# Mutating a minibinder against an Armatimonadota aspartyl protease

Target, an aspartyl protease from an Armatimonadota bacterium (possibly one domain of it): MGHVYVRAKFIGKRGERVFDRVMVDTGATYSVLPPEVAEEIGVVTVTEGEEMEVADGRVISVRVVGAEVEIEGRRGSTLFAVIGGSQPLIGVLTLERLGFRVDPVEGRLEPTRPTGRLLAYGGWW

Starting binder, 84 residues: MRIRVSDAIELLREVKKKGEPIRKKVGGRTYVLKPEDTEYLIRKLEEYKEEQKELGEDPDVLDPDNEDQLLIPGLLAIYHLLNQ

Folding the sequences together gives this model.
Amino acid sequence: MGHVYVRAKFIGKRGERVFDRVMVDTGATYSVLPPEVAEEIGVVTVTEGEEMEVADGRVISVRVVGAEVEIEGRRGSTLFAVIGGSQPLIGVLTLERLGFRVDPVEGRLEPTRPTGRLLAYGGWW
Amino acid sequence: MRIRVSDAIELLREVKKKGEPIRKKVGGRTYVLKPEDTEYLIRKLEEYKEEQKELGEDPDVLDPDNEDQLLIPGLLAIYHLLNQ
């Protein structure tokens, strides 16, 4: 499976953190943050537990949280699963929120709508 | 189902005033609103209202595509908790 990586900024109540090479996984519903990054930026708790099957077949209970993300000049709020031992990851909800799709041949994100702020989504967060 | 911004802000103010989180279990998820998140969420909702006014839209109504708006930090919890 080909991998796409992007520069992403994660923004919360206390601060922000930039990662230069974050994997995009269209098979993941939620984006992912490790707990130390979630704590550093100050995420908003949404659930205290949600069952999630990971790649090795185990079912784990994870906290789902909200924070903002900025990718290629587009910024919006999205949901993250907080998973210990993980690396930051961009899931499909974030791509849909920001108006991107993956171009697997070129290995990059392609806009699905015009550039700039997305008035149809109210210029959200 | 639409969420009125004024109702969401009122709920957040009540959680902040009581100083205790509120929870609702729906489908095997436990949604939570924590007092320490309320000031941030109110600020985001007030920013939304101002942006809607600048666009000439109703500042008290969230976009009819509510599923995308429910990804906004805390709105999923607010949506479920408003229905008590």
């Amino acid at each position: 499976m080909g991998h796409v990586y992007v520069r992403a900024k994660f923004i919360g109540k206390r601060g922000e953190r930039v990662f230069d090479r974050v994997m995009v996984d269209t098979g993941a519903t939620y984006s992912v943050l490790p707990p130390e990054v979630a704590e550093e930026i100050g995420v908003v708790t949404v659930t205290e537990g949600e069952e999630m099957e990971v790649a090795d077949g185990r079912v784990i209970s994870v906290r789902v949280v909200g924070a903002e993300v900025e990718i290629e000049g587009r910024r919006g709020s999205t949901l993250f699963a907080v998973i210990g031992g993980s690396q930051p990851l961009i899931g499909v909800l974030t791509l849909e929120r920001l108006g991107f799709r993956v171009d697997p041949v070129e290995g990059r994100l392609e806009p699905t709508r015009p550039t700039g702020r997305l008035l149809a989504y109210g210029g959200w967060w | 189902m639409r969420i009125r911004v004024s109702d969401a802000i009122e709920l957040l103010r009540e959680v902040k005033k009581k100083g205790e989180p509120i929870r609702k279990k729906v489908g095997g998820r436990t949604y939570v609103l924590k007092p320490e998140d309320t000031e941030y969420l109110i600020r985001k909702l007030e920013e939304y209202k101002e942006e809607q006014k600048e666009l000439g839209e109703d500042p008290d109504v969230l976009d009819p595509d509510n599923e995308d708006q429910l990804l906004i930090p805390g709105l999923l919890a607010i949506y479920h908790l408003l229905n008590q």

The site centred on the target strand running from V44 to E51. The binder's second strand paired with it through backbone hydrogen bonds, from T30 to target E48 and from V32 to target V46. The binder's second helix reached target K13, V44 and E68, while its third helix and the following loop lay near target S77 and L79.

Nothing here was made or assayed: all structures and binding effects are computed predictions. Each candidate was built from the running best and compared with it.

## 1. E51→R, D68→A and L71→G

Binder E51 formed a salt bridge with target R117, D68 grazed target R97 and Y121, and L71 packed against target L79 and L93. The three mutations were predicted to boost binding, and this candidate became the running best.

The binder shifted, and its L55 left target L119. R51 and A68 had no stable contacts, while G71 only brushed target E68. Removing the leucine may have let the binder settle differently, but the contacts do not explain the gain.

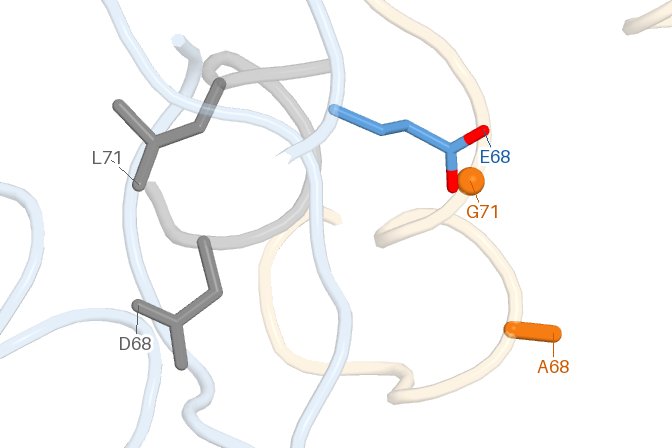
L71→G and D68→A near target E68, with the old binder laid onto the new pose (old side chains gray, new ones orange, target residues blue). The close-ups each come from a single predicted structure, whose polar contacts are dashed; the text counts only contacts that most of the models share.

## 2. E47→K and L70→Y

Binder E47, in the second helix, had no lasting contact, and L70, in the third, just reached target G76. Predicted affinity held level, so neither mutation was kept.

K47 stayed clear of the target and Y70 only skimmed target W125, apparently too little contact for the ring to help.

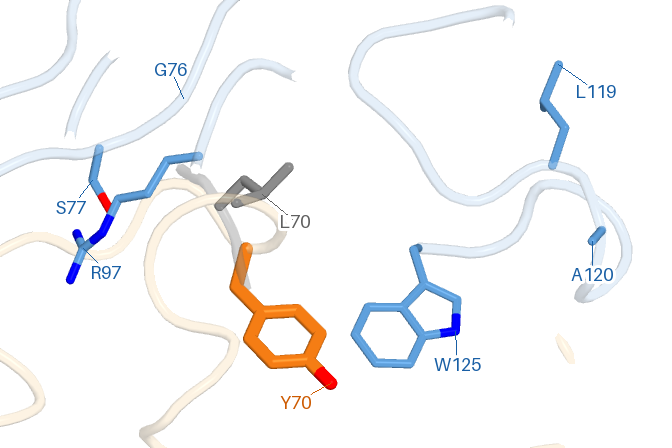
L70→Y with target G76, S77, R97 and W125.

## 3. M1→K and K44→Y

Binder M1 was off the interface. K44, in the second helix, made a salt bridge with target E68, close to the like-charged target R75. This candidate was predicted to bind more weakly and was dropped.

K1 found no partner. Y44 hydrogen-bonded to target E68 and packed on it, but the binder moved and P73 lost target A67. A neutral hydrogen bond may have been a poor substitute for the charge pair.

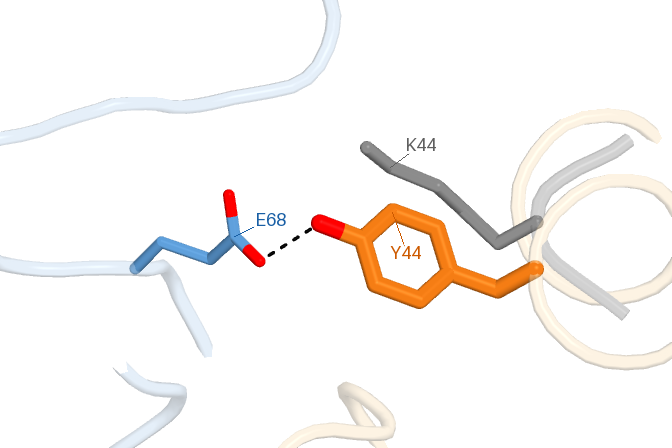
K44→Y beside target E68.

## 4. V32→H and L62→W

Binder V32 lay against target T45, T47 and E48, its backbone paired with target V46. L62, in a loop, had no steady contact. Predicted affinity decreased sharply, and the pair was discarded.

W62 also lacked contacts. H32 kept the backbone bond but packed only on target T47. As the binder shifted, its R23 salt bridge and T30 backbone bond to target E48 disappeared, though K34 picked up that glutamate. Histidine probably fitted the paired strands less well than compact, strand-favoring valine.

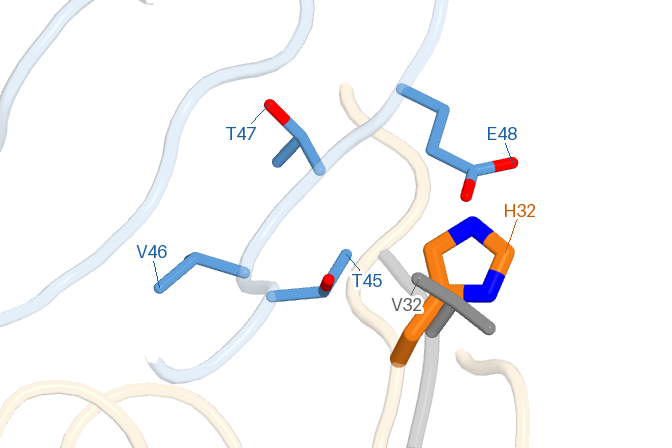
V32→H against target T45, V46, T47 and E48.

## 5. E67→K and G74→K

Binder E67, in the third helix, rested on target R117 and L119, and loop residue G74 lightly touched target V44 and V46. The mutations were predicted to diminish binding and were not retained.

K67 had no stable contact, and K74 just reached target V46. The binder moved, pulling P73 off target G66 and A67, while K44 and L75 met target W125. Either a positive charge near the target's arginine or added bulk in the loop could have been responsible.

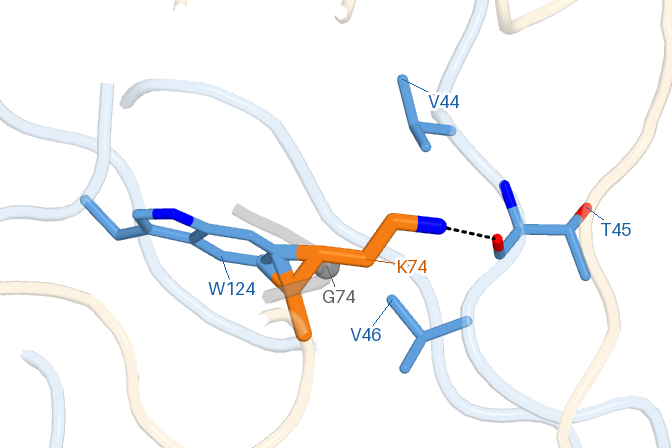
G74→K near target V44, T45, V46 and W124, with the old binder laid onto the new pose.

## 6. I72→H and L76→K

Binder I72, in the same loop, grazed target S77. L76, in the fourth helix, packed on target V46, W124 and W125. Predicted binding was essentially unchanged, and the running best stood.

In a shifted pose, H72 packed on target V44, G66 and S77, but P73 lost target G66 and A67, and K76 kept only target W125. Gains and losses seem to have cancelled.

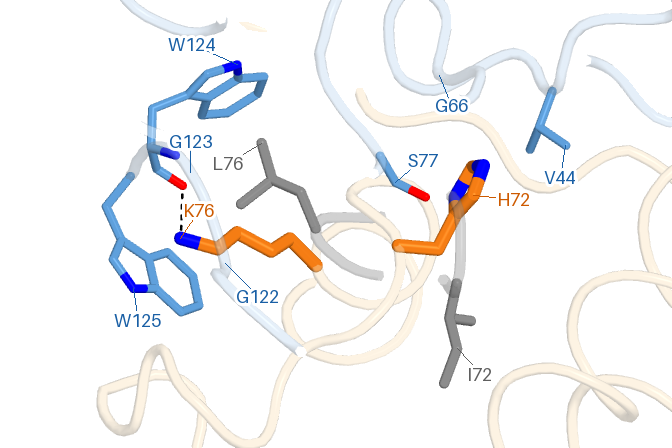
L76→K and I72→H with target V44, G66, S77, W124 and W125.

## 7. Y40→L and Q69→N

Binder Y40, in the second helix, covered target K13 and V44, while Q69 made glancing contact with target S77 and R97. This candidate was expected to be a weaker binder and was set aside.

L40 reached only target K13, and N69 had no steady partner. The binder shifted, taking V32 off target T45 and T47. The aromatic ring may have helped brace the strand pairing, although the two mutations were not separated.

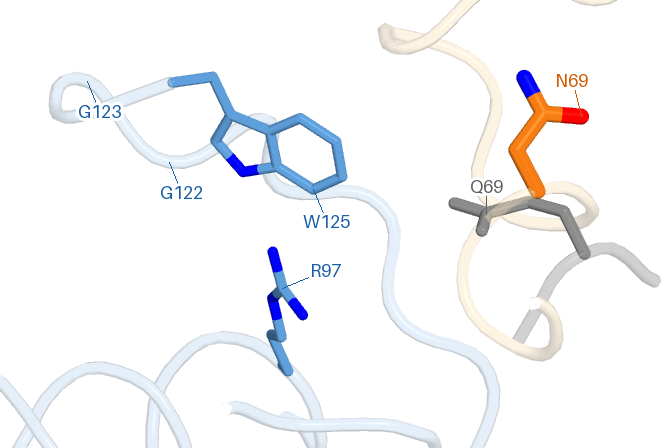
Q69→N near target R97, G122, G123 and W125.

## 8. R2→M and D63→E

Neither of these binder loop residues had a lasting target contact. Predicted affinity stayed about the same, and both mutations were left behind.

M2 and E63 were equally uninvolved. Elsewhere, binder R29 met target T47 and K34 paired with target E48, without evident benefit.

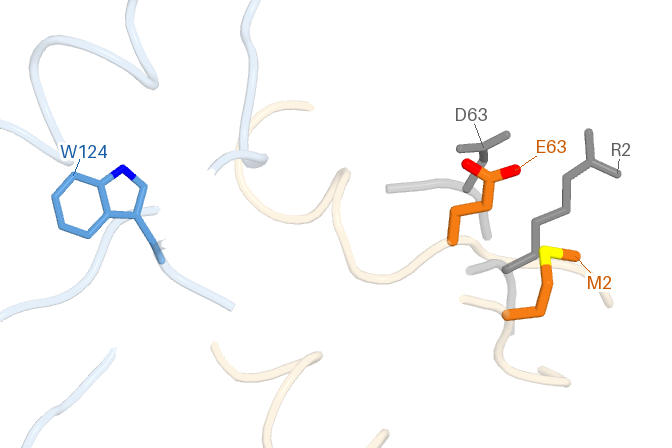
D63→E and R2→M, with target W124.

## 9. D37→V, L70→E and P73→L

Binder D37, in the second helix, made a salt bridge with target K13, packed on target V44 and hydrogen-bonded to the backbone of target T45. L70 brushed target G76, and P73 sat on target V44, G66 and A67. Together the mutations were predicted to diminish binding severely, and they were rejected.

No reliable bound arrangement emerged. Valine cannot make the aspartate's polar bonds, and leucine lacks proline's rigidity, so either could have contributed, as could the new charge at 70.

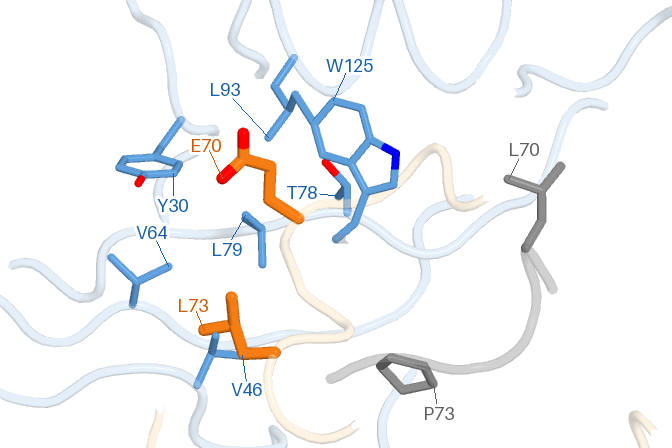
P73→L and L70→E near target V46, V64, T78 and L79, with the candidate laid onto the earlier pose.

## 10. Y31→R and D37→S

Binder Y31, in the pairing strand, packed on target V46 and T47, while D37 tied together target K13, V44 and T45. The candidate was predicted to bind far more weakly and went no further.

Again the complex could not be modelled with confidence. Serine is short and uncharged, and arginine is a poor match for a valine surface. Both replacements of D37 accompanied large losses, suggesting that it was an anchor, though it was never mutated alone.

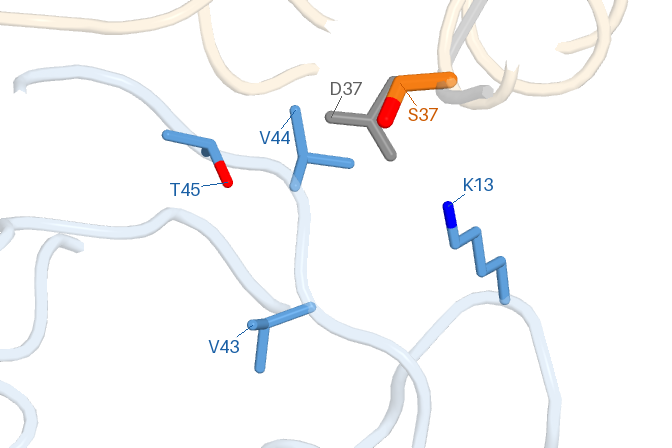
D37→S with target K13, V43, V44 and T45, the candidate laid onto the earlier pose.

## 11. L70→Y and L76→E

Binder L70 had only its slight contact with target G76, whereas L76 lay on target V46, W124 and W125. Predicted affinity increased, and this candidate became the running best.

Y70 made backbone hydrogen bonds with target S77 and packed on target R97. E76 formed a salt bridge with that same arginine and packed on target L79. Binder R29 also gained a hydrogen bond to target Y30. Since Y70 had brought no gain in candidate 2, the glutamate may have helped position the ring and arginine together, but E76 was not tried alone.

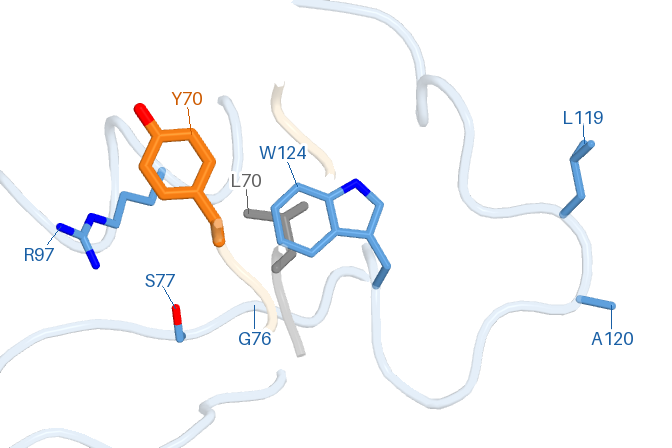
L70→Y with target G76, S77, R97 and W124.

## 12. L33→I and I78→V

Binder L33, in the second strand, and I78, in the fourth helix, had no steady target contacts. The candidate was expected to be an equivalent binder and was not adopted.

The replacements also stayed off the interface and presumably preserved the fold's hydrophobic packing.

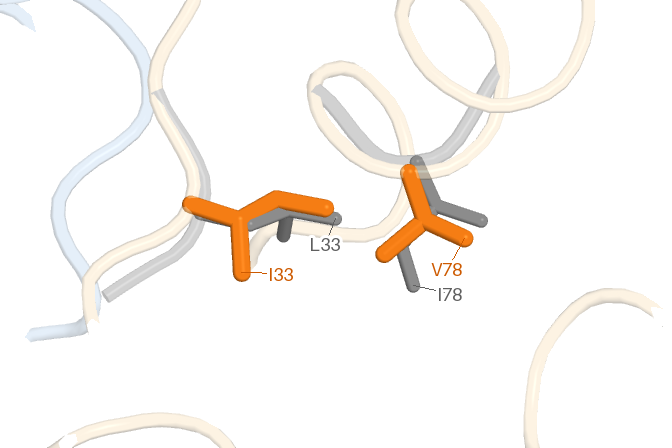
L33→I and I78→V, with no target residue close enough to draw.

## 13. E10→K and E67→A

Binder E10, in the first helix, had no target partner. E67 by now formed a salt bridge with target R113 and packed on target W125. There was no clear change in predicted affinity, so the running best remained.

K10 made no contact, and A67 only grazed target S77. The binder shifted, with E76 gaining target W124 and V32 losing target T47. The salt bridge seemed dispensable, so losing the acid alone probably did not explain candidate 5.

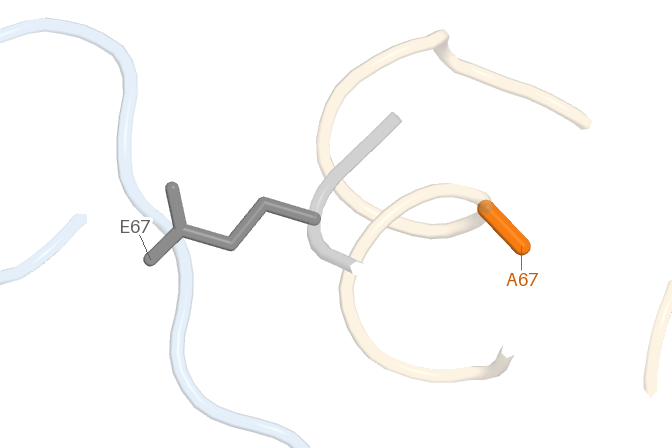
E67→A, with the old binder laid onto the new pose and no target residue close enough to draw.

## 14. V32→P and K44→L

Binder V32 supplied packing and a backbone bond to target V46, and K44 paired with target E68. A steep decrease in predicted affinity ruled this candidate out.

P32 still packed on target T45, T47 and E48 but lost the bond, as expected of a residue with no backbone NH. L44 had no stable contact. In the shifted pose, binder Y31 left target V46 and D37 lost its bond to target T45. Disrupted strand pairing and the missing salt bridge may both have mattered.

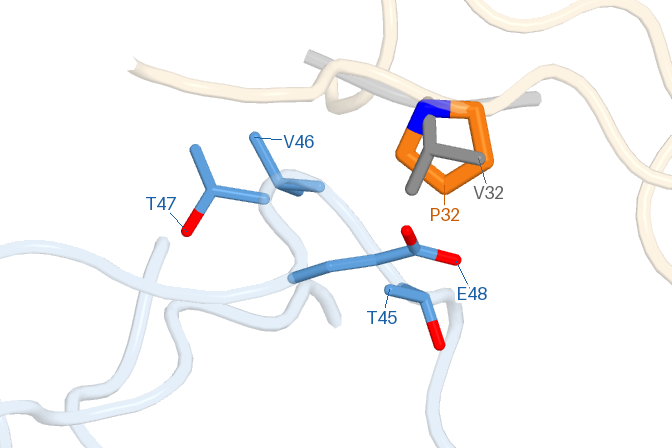
V32→P against target T45, V46, T47 and E48.

## 15. E47→K, Q52→M and E54→K

None of these residues in the binder's second helix held a target contact. The candidate was predicted to bind about as tightly as before and was not kept.

The new side chains found no partners either, which probably made the two charge reversals tolerable. Binder R29 lost its bond to target Y30 at no apparent cost.

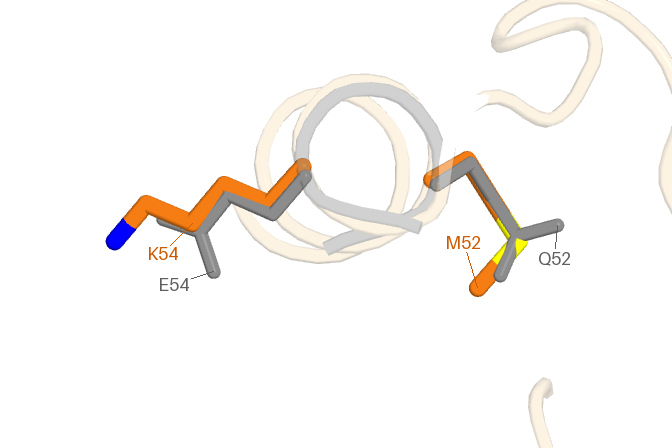
Q52→M and E54→K, with no target residue close enough to draw.

## 16. D7→E, L75→I and L81→I

Binder D7, in the first helix, and L75 and L81, in the fourth, lacked steady target contacts. These mutations left predicted binding much as it was and were not carried forward.

All three replacements were conservative and stayed off the target, which likely explains the indifference.

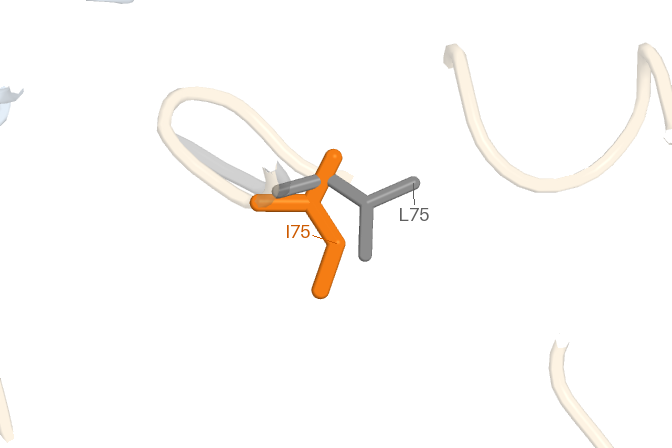
L75→I, with no target residue close enough to draw.

## 17. I22→L and Q52→M

Binder I22, in the first strand, and Q52, in the second helix, had no lasting target partners. Predicted affinity scarcely moved, and the running best was retained.

L22 remained uninvolved. M52 packed on target L118, but this peripheral hydrophobic contact apparently added little.

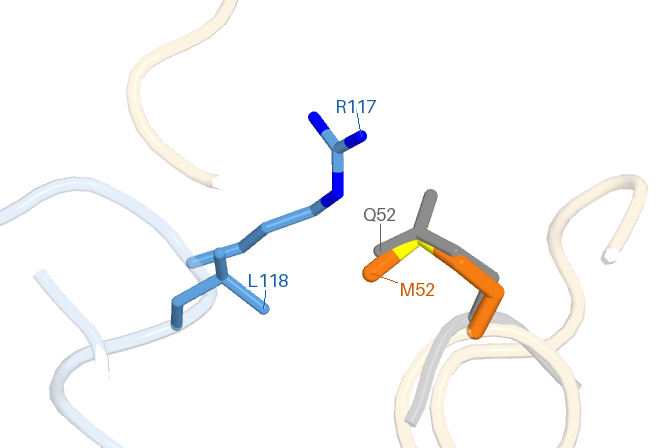
Q52→M beside target R117 and L118.

## The best design and what the target wants

Candidate 11 was the best overall, carrying E51→R, D68→A, L71→G, L70→Y and L76→E. It had a confidently modelled interface and was predicted to bind more tightly than the starting binder.

Final sequence: MRIRVSDAIELLREVKKKGEPIRKKVGGRTYVLKPEDTEYLIRKLEEYKERQKELGEDPDVLDPDNEAQYGIPGLEAIYHLLNQ

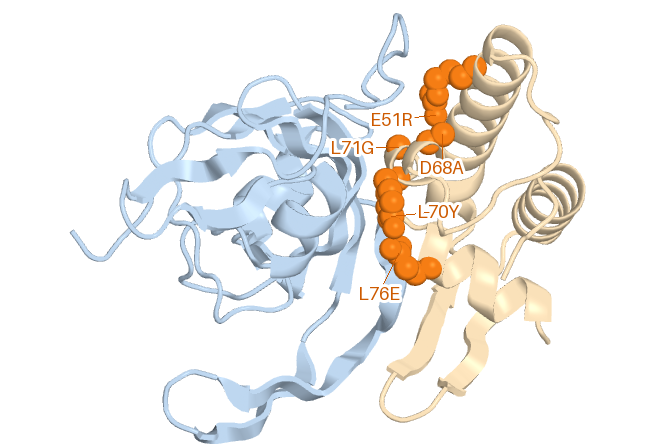
The whole final complex, with the target pale blue, the binder pale orange and side chains that differ from the start as orange spheres.

The predictions favored a binder strand paired with target V46 to E48, with an aromatic residue at binder position 31 and a compact valine, its backbone NH available, at 32. Binder R23 and R29, never mutated, complemented target E48 and E50. In the binder's second helix, the preferred side chains were an aspartate at 37 for target K13 and the T45 backbone, an aromatic at 40 over target K13 and V44, and a positive charge at 44 for target E68.

Further along, the predictions favored binder Y70 and E76 together around target R97, with G71 and P73 in between and P73 resting on target V44 and G66. Binder positions away from the target generally tolerated change but offered no clear gain.

The changes to avoid, going by the predictions, were histidine or proline at binder position 32, arginine at 31, loss of the charge at 37 or 44, a smaller residue at 40, and lysines at 67 and 74 together. Every mutation came with others, so these preferences for individual positions remain inferences.